# Side-chain choices for a minibinder against an HK97 gp10 family protein

How can one small protein satisfy a surface that mixes oily side chains, aromatic rings, positive charges and polar backbone? Covering nonpolar groups is generally favorable, but a polar group stripped of water needs a new partner. The helices, strands and loops of this target, an HK97 gp10 family phage protein from Clostridia, pose that problem for a 72-residue minibinder.

Target sequence: MIPISNLIHVNDLAKAIAGELEEYSETITQKTKEAVDEVADGVKNEIDSHISFQNRTGKYKKAMALKTVGETKKSKIKVWYVKAPHYRLTHLLEYGHAKRGGGRVQDFPHIKYGEKYAREQLTKRIKEKVEHEN

Starting binder: SVEAELERLQDAYLAALGRAQLDPGDEEARAEMESTARQMADLAREHPGDDIPEDDPEAHLGYIVAAAKLNQ

Every structure and outcome here is a computed prediction, and none has been checked by experiment. Each design is made from the running best and compared with it. Residues belong to the binder unless identified as the target's.

## Design 1: A59→G

Loop residue A59 only grazes target R88. What does removing its methyl group do?

Prediction: The edit is predicted to be neutral, so the starting binder remains the running best. Glycine grazes the same arginine, suggesting that the methyl contributes little. The binder shifts, and E58 loses its hydrogen bond to target H91.

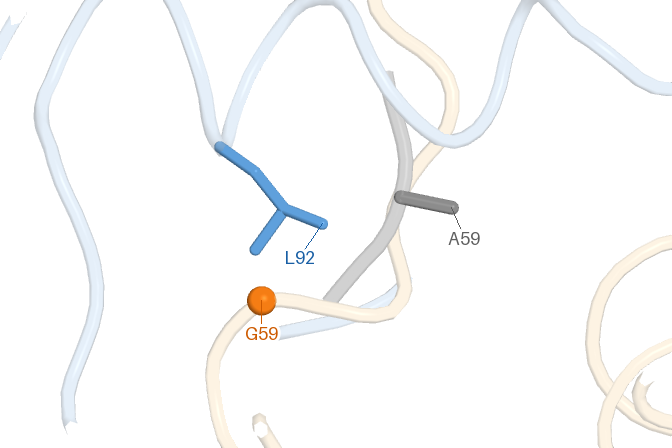
A59→G near target L92, with the old binder laid onto the new pose, the old side chain gray, the new residue orange and the target blue. Here and below, any dashes link polar atoms that lie close in one sampled model; the discussion ignores those that don't recur across predictions.

## Design 2: P57→T

P57 lies in a loop with no lasting contact to the target. Does a more flexible, polar threonine matter here?

Prediction: Predicted affinity is essentially unchanged, and the edit is dropped. Threonine finds no steady partner either. Elsewhere, Y63 meets target H91, while E58 gives up its hydrogen bond to that histidine.

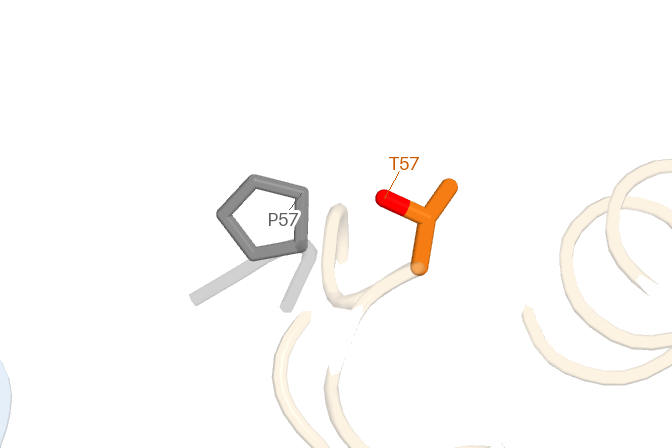
P57→T, with the old binder laid onto the new pose and no target residue near enough to draw.

## Design 3: Q10→F/P57→A

In the first helix, Q10 rests against target Y81, K83 and A84 and hydrogen-bonds to the backbone of target V82 and A84. P57 has no regular partner. How do phenylalanine and alanine compare?

Prediction: The pair is expected to reduce affinity sharply and is discarded. F10 contacts target Y81 and Y87, but the backbone hydrogen bonds vanish. A57 stays unengaged, the pose moves, and E58 leaves target H91. Phenylalanine's lack of a hydrogen-bonding side chain is the likeliest cause, although neither edit is tested alone.

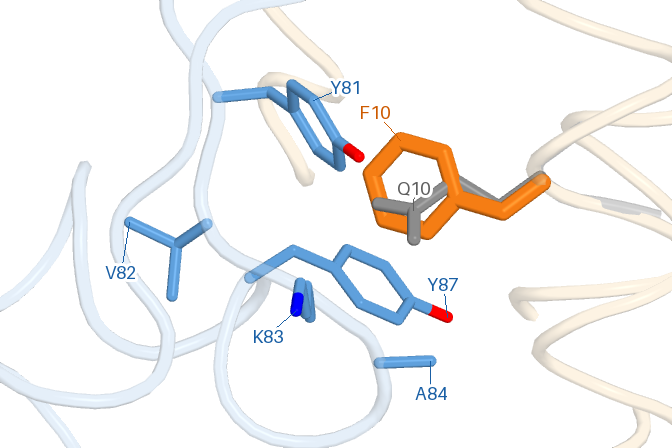
Q10→F beside target Y81, V82, K83, A84 and Y87.

## Design 4: G62→I

G62 sits in the loop leading into the binder's strand and makes no consistent target contact. What happens with isoleucine there?

Prediction: This design scores far below the running best, so glycine stays. No reliable arrangement of the complex emerges, leaving no contacts to interpret. A bulky, β-branched side chain may crowd the site or distort the loop.

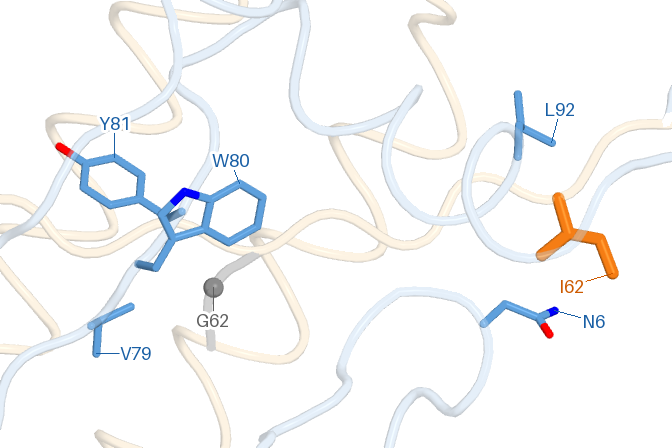
G62→I laid onto the earlier design's pose, near target N6, V79, W80, Y81 and L92.

## Design 5: E34→Y/A67→Y

E34, in the second helix, does not engage the target, while strand residue A67 brushes target V36 and I77. What follows from making both tyrosine?

Prediction: Little change in affinity is expected, and neither edit is kept. Y34 remains unengaged, and Y67 only skims target V79 and W80, so the rings probably bury little surface. In the shifted pose, A59 replaces E58 against target H91.

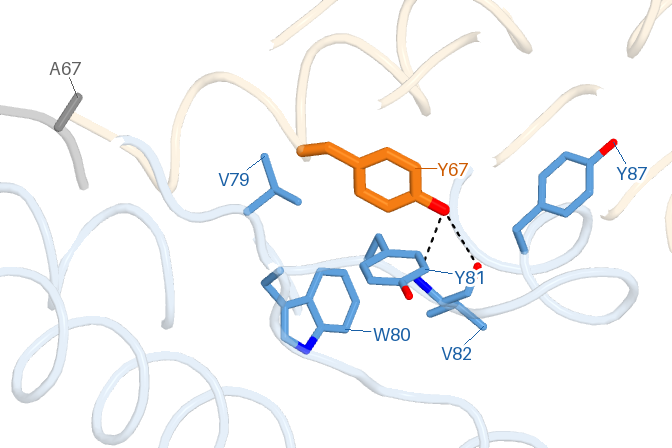
A67→Y near target V79, W80, Y81, V82 and Y87, with the old binder laid onto the new pose.

## Design 6: L22→F

L22, in the first helix, lies against target G70, T72 and I77. How does an aromatic ring fare in its place?

Prediction: The design scores level with the running best, which stays in place. F22 keeps those neighbors and adds target E71, S75 and K76. As the binder shifts, Q21 and I64 reach target I77, but P53 leaves target H97 and E58 loses its hydrogen bond to target H91. The gains and losses may cancel.

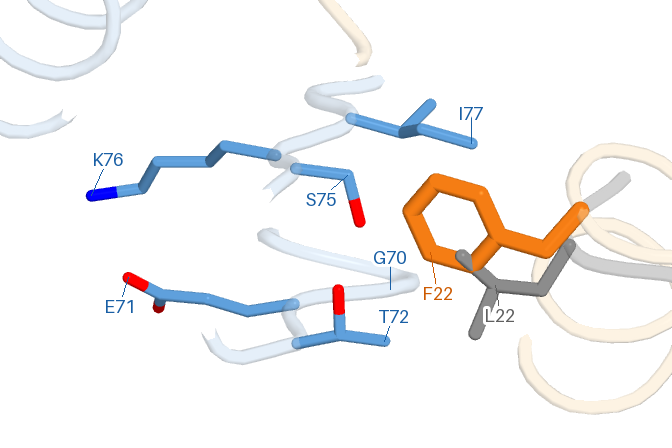
L22→F among target G70, E71, T72, S75, K76 and I77.

## Design 7: E34→R/N71→P

E34 has no steady partner, and N71, in the C-terminal loop, lightly touches target K74. What comes of reversing the first residue's charge and stiffening the second?

Prediction: Predicted affinity is higher, and this becomes the running best. R34 is still unengaged and P71 still only brushes target K74, but the pose changes. I64 gains a backbone hydrogen bond with target W80, Q21 meets target I77, and Y63 meets target Y81. P53 leaves target L92 and H97, and E58 loses its hydrogen bond to target H91.

The edited residues' own contacts do not explain the result. A more rigid tail or the altered charge might favor strand pairing, but neither edit can be credited separately.

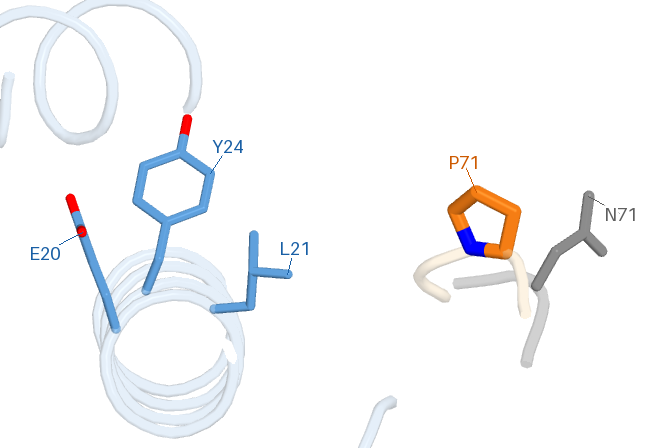
N71→P with target E20, L21 and Y24.

## Design 8: A66→I

Strand residue A66 forms a backbone-to-backbone hydrogen bond with target K78. What is the effect of enlarging its side chain to isoleucine?

Prediction: The edit is expected to enhance affinity and joins the running best. I66 keeps the hydrogen bond and nestles among target V36, V39, A40, V43 and L122. It probably fills a nonpolar pocket between the target's helices that alanine is too short to reach. Its β-branching also suits a strand.

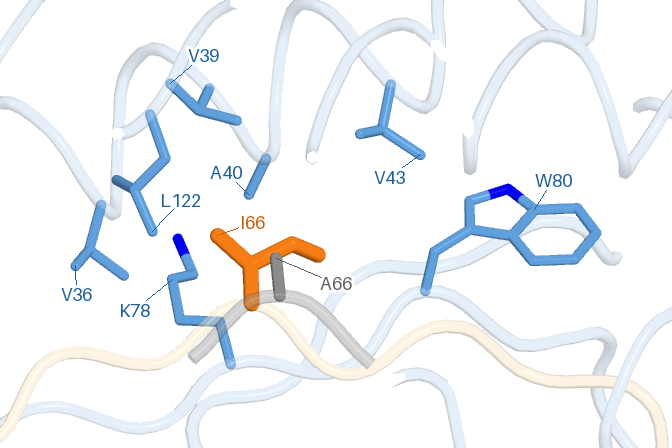
A66→I with target V36, V39, A40, V43, K78, W80 and L122.

## Design 9: P48→Y/G62→A

P48, in the second helix, makes no lasting target contact. G62 now skims target W80, Y81 and T90. How does the design respond to tyrosine and alanine at these positions?

Prediction: Together the edits are predicted to be beneficial, and both are carried forward. Y48 lies against target R88, whose flat, charged group suits an aromatic partner. A62 grazes target T90 and I111, and may steady the loop while being small enough to fit where isoleucine apparently does not. Either edit, or both, could be responsible.

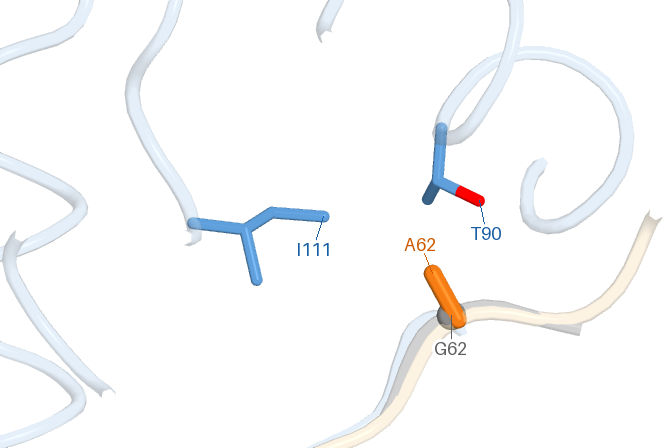
G62→A near target T90 and I111.

## Design 10: Q10→W/V65→D

Q10 still contacts target Y81, K83 and A84 and bonds to the backbone of target V82 and A84. Strand residue V65 only brushes target I77, K78 and V79. What do tryptophan and aspartate change?

Prediction: Predicted affinity holds about steady, and the running best is unchanged. W10 contacts target Y81, K83 and Y87 and retains the bond to target V82. D65 skims target K78 and V79. E7 now reaches target K83 and A84, hydrogen-bonding to the latter's backbone, while Y63 leaves target V79. Unlike phenylalanine, tryptophan has an NH donor in its ring, which may explain why it is tolerated.

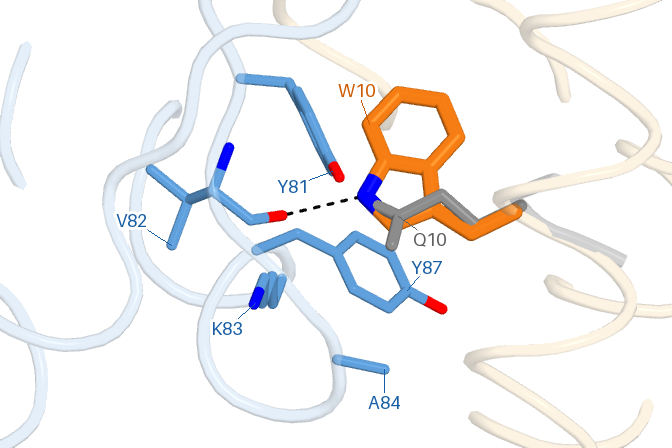
Q10→W beside target Y81, V82, K83, A84 and Y87.

## Design 11: L70→D

Loop residue L70 rests on target I28 and T29, and its backbone bonds to that of target K74. What if it becomes a short, charged aspartate?

Prediction: A neutral effect is predicted, and leucine is retained. D70 preserves the backbone bond, touches target T29 and K74, and hydrogen-bonds to the threonine's side chain and backbone. These polar contacts may offset the lost nonpolar packing.

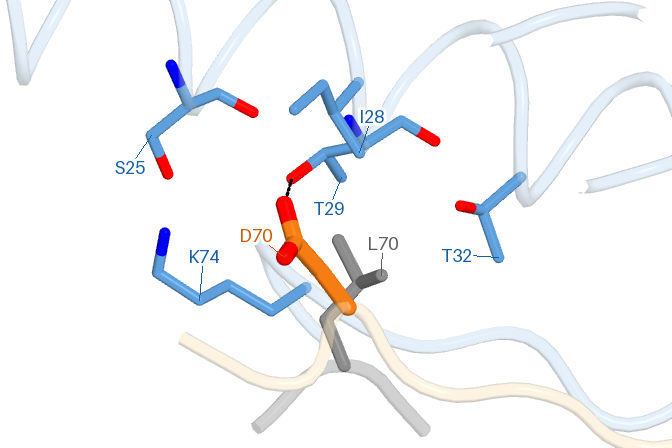
L70→D with target S25, I28, T29, T32 and K74.

## Design 12: A31→R/Y63→H

A31, in the second helix, has no regular target partner, while loop residue Y63 leans on target V79. Do arginine and histidine make a difference?

Prediction: The pair scores about the same as the running best and is set aside. R31 finds no partner, and H63 still meets target V79, so a smaller ring seems sufficient.

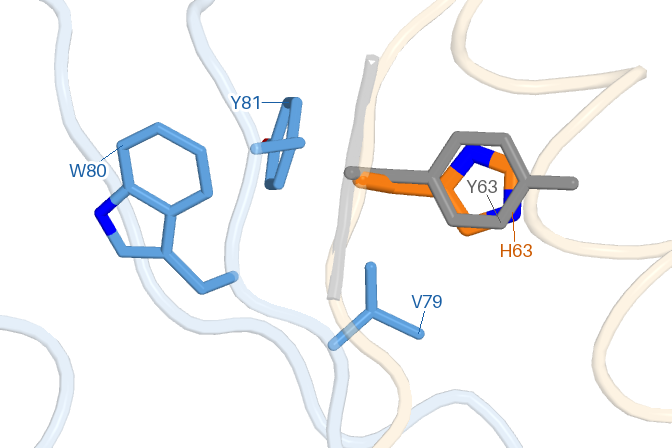
Y63→H beside target V79, W80 and Y81.

## Design 13: D56→N/Y63→F

Loop residue D56 makes no consistent contact, and Y63 touches target V79. What happens when one loses its charge and the other its hydroxyl?

Prediction: Affinity is expected to stay similar, so neither edit is adopted. N56 remains unengaged, while F63 contacts target V79 and Y81, suggesting that the hydroxyl is dispensable. V65 also meets target H9 and pairs its backbone with target V10, without evident net benefit.

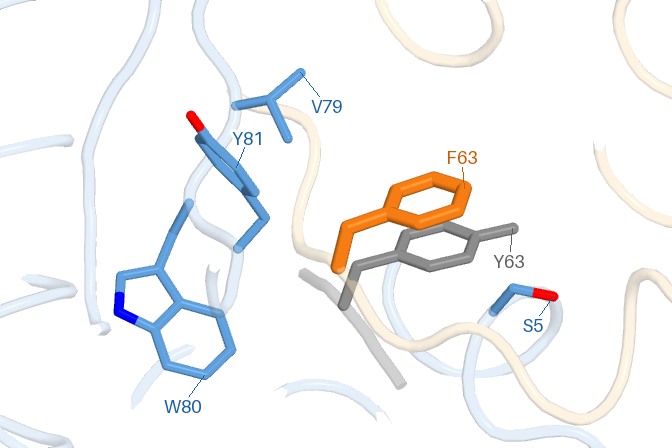
Y63→F near target S5, V79, W80 and Y81.

## Design 14: E3→D/Y63→P

E3, early in the first helix, sits against target P85, and Y63 against target V79. How do a shorter acid and a proline fare?

Prediction: This combination is predicted to be neutral and is not kept. D3 still reaches target P85, whereas P63 only grazes target W80 and Y81. New contacts, of H60 with target H91 and of I66 with target V79, may compensate for the missing aromatic ring.

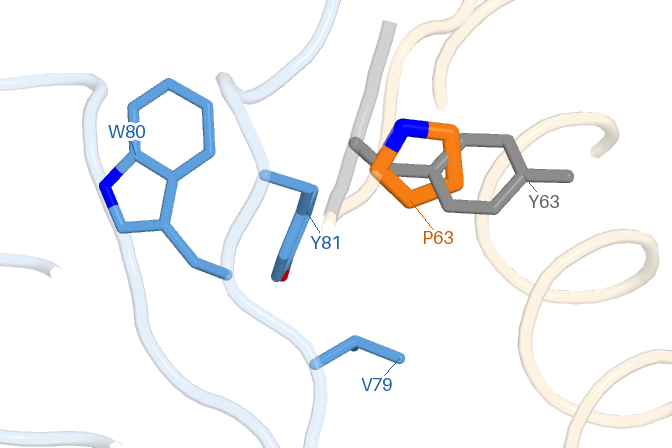
Y63→P beside target V79, W80 and Y81.

## Design 15: L70→E/P71→D

L70 contacts target I28 and T29 and pairs its backbone with target K74, which P71 lightly touches. What does an acidic tail do?

Prediction: The design scores alongside the running best without replacing it. In a shifted pose, E70 lies against target K74 and hydrogen-bonds through its backbone to target S75, while D71 has no steady contact. The tail seems to accommodate several arrangements, and proline appears unnecessary in this setting.

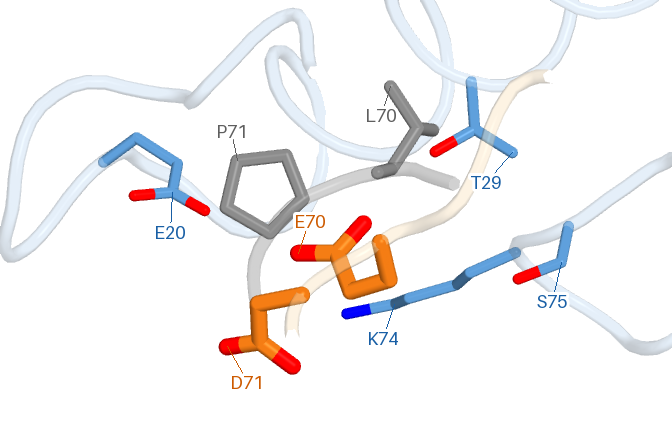
L70→E/P71→D near target E20, T29, K74 and S75, with the old binder laid onto the new pose.

## Design 16: H60→Y/Y63→H

Loop residue H60 brushes target Y87 and H91, and Y63 rests on target V79. What results from exchanging their rings?

Prediction: Predicted affinity is much the same, and the running best stands. Y60 makes fuller contact with target H91, and H63 keeps target V79. As in earlier designs, contact with that target histidine seems to count for little.

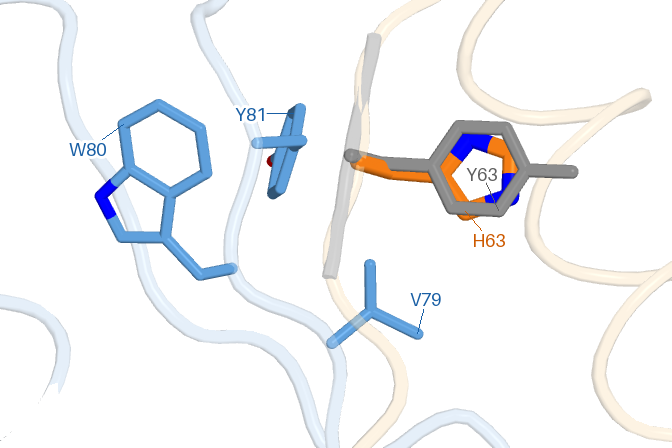
Y63→H with target V79, W80 and Y81.

## The overall best design and its lessons

Design 9 is the overall best. It carries E34→R/P48→Y/G62→A/A66→I/N71→P, scores far above the starting binder and has a confidently modelled interface.

Final binder: SVEAELERLQDAYLAALGRAQLDPGDEEARAEMRSTARQMADLAREHYGDDIPEDDPEAHLAYIVIAAKLPQ

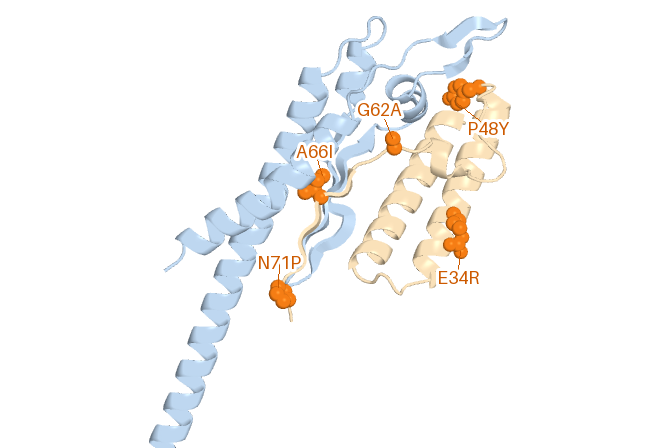
The whole final complex, with the target pale blue, the binder pale orange and the side chains that differ from the start as orange spheres.

The predictions favor a binder strand that pairs with the target's strand, with I64, I66, A68 and nearby L70 bonding to the backbone of target W80, K78, K76 and K74, respectively. Nonpolar side chains appear to anchor this pairing. I64 lies against target W80 and I111, while I66 reaches the pocket around target V39, V43 and L122 and is the only edit predicted to help when made alone.

On the helices, the predictions favor a hydrogen-bond donor at position 10 that can reach the backbone of target V82. L14, L22 and M40 supply nonpolar contact with target Y81, I77 and Y87, respectively. Target R88 has an aromatic partner in Y48 and a salt bridge from loop residue D50, though their separate contributions are unknown.

Position 62 appears to need a small residue, while positions 63 and 70 accept varied chemistry without predicted gain. The changes to avoid, on these predictions, are a bulky, branched side chain at position 62 and, probably, one at position 10 that cannot hydrogen-bond to the target's backbone.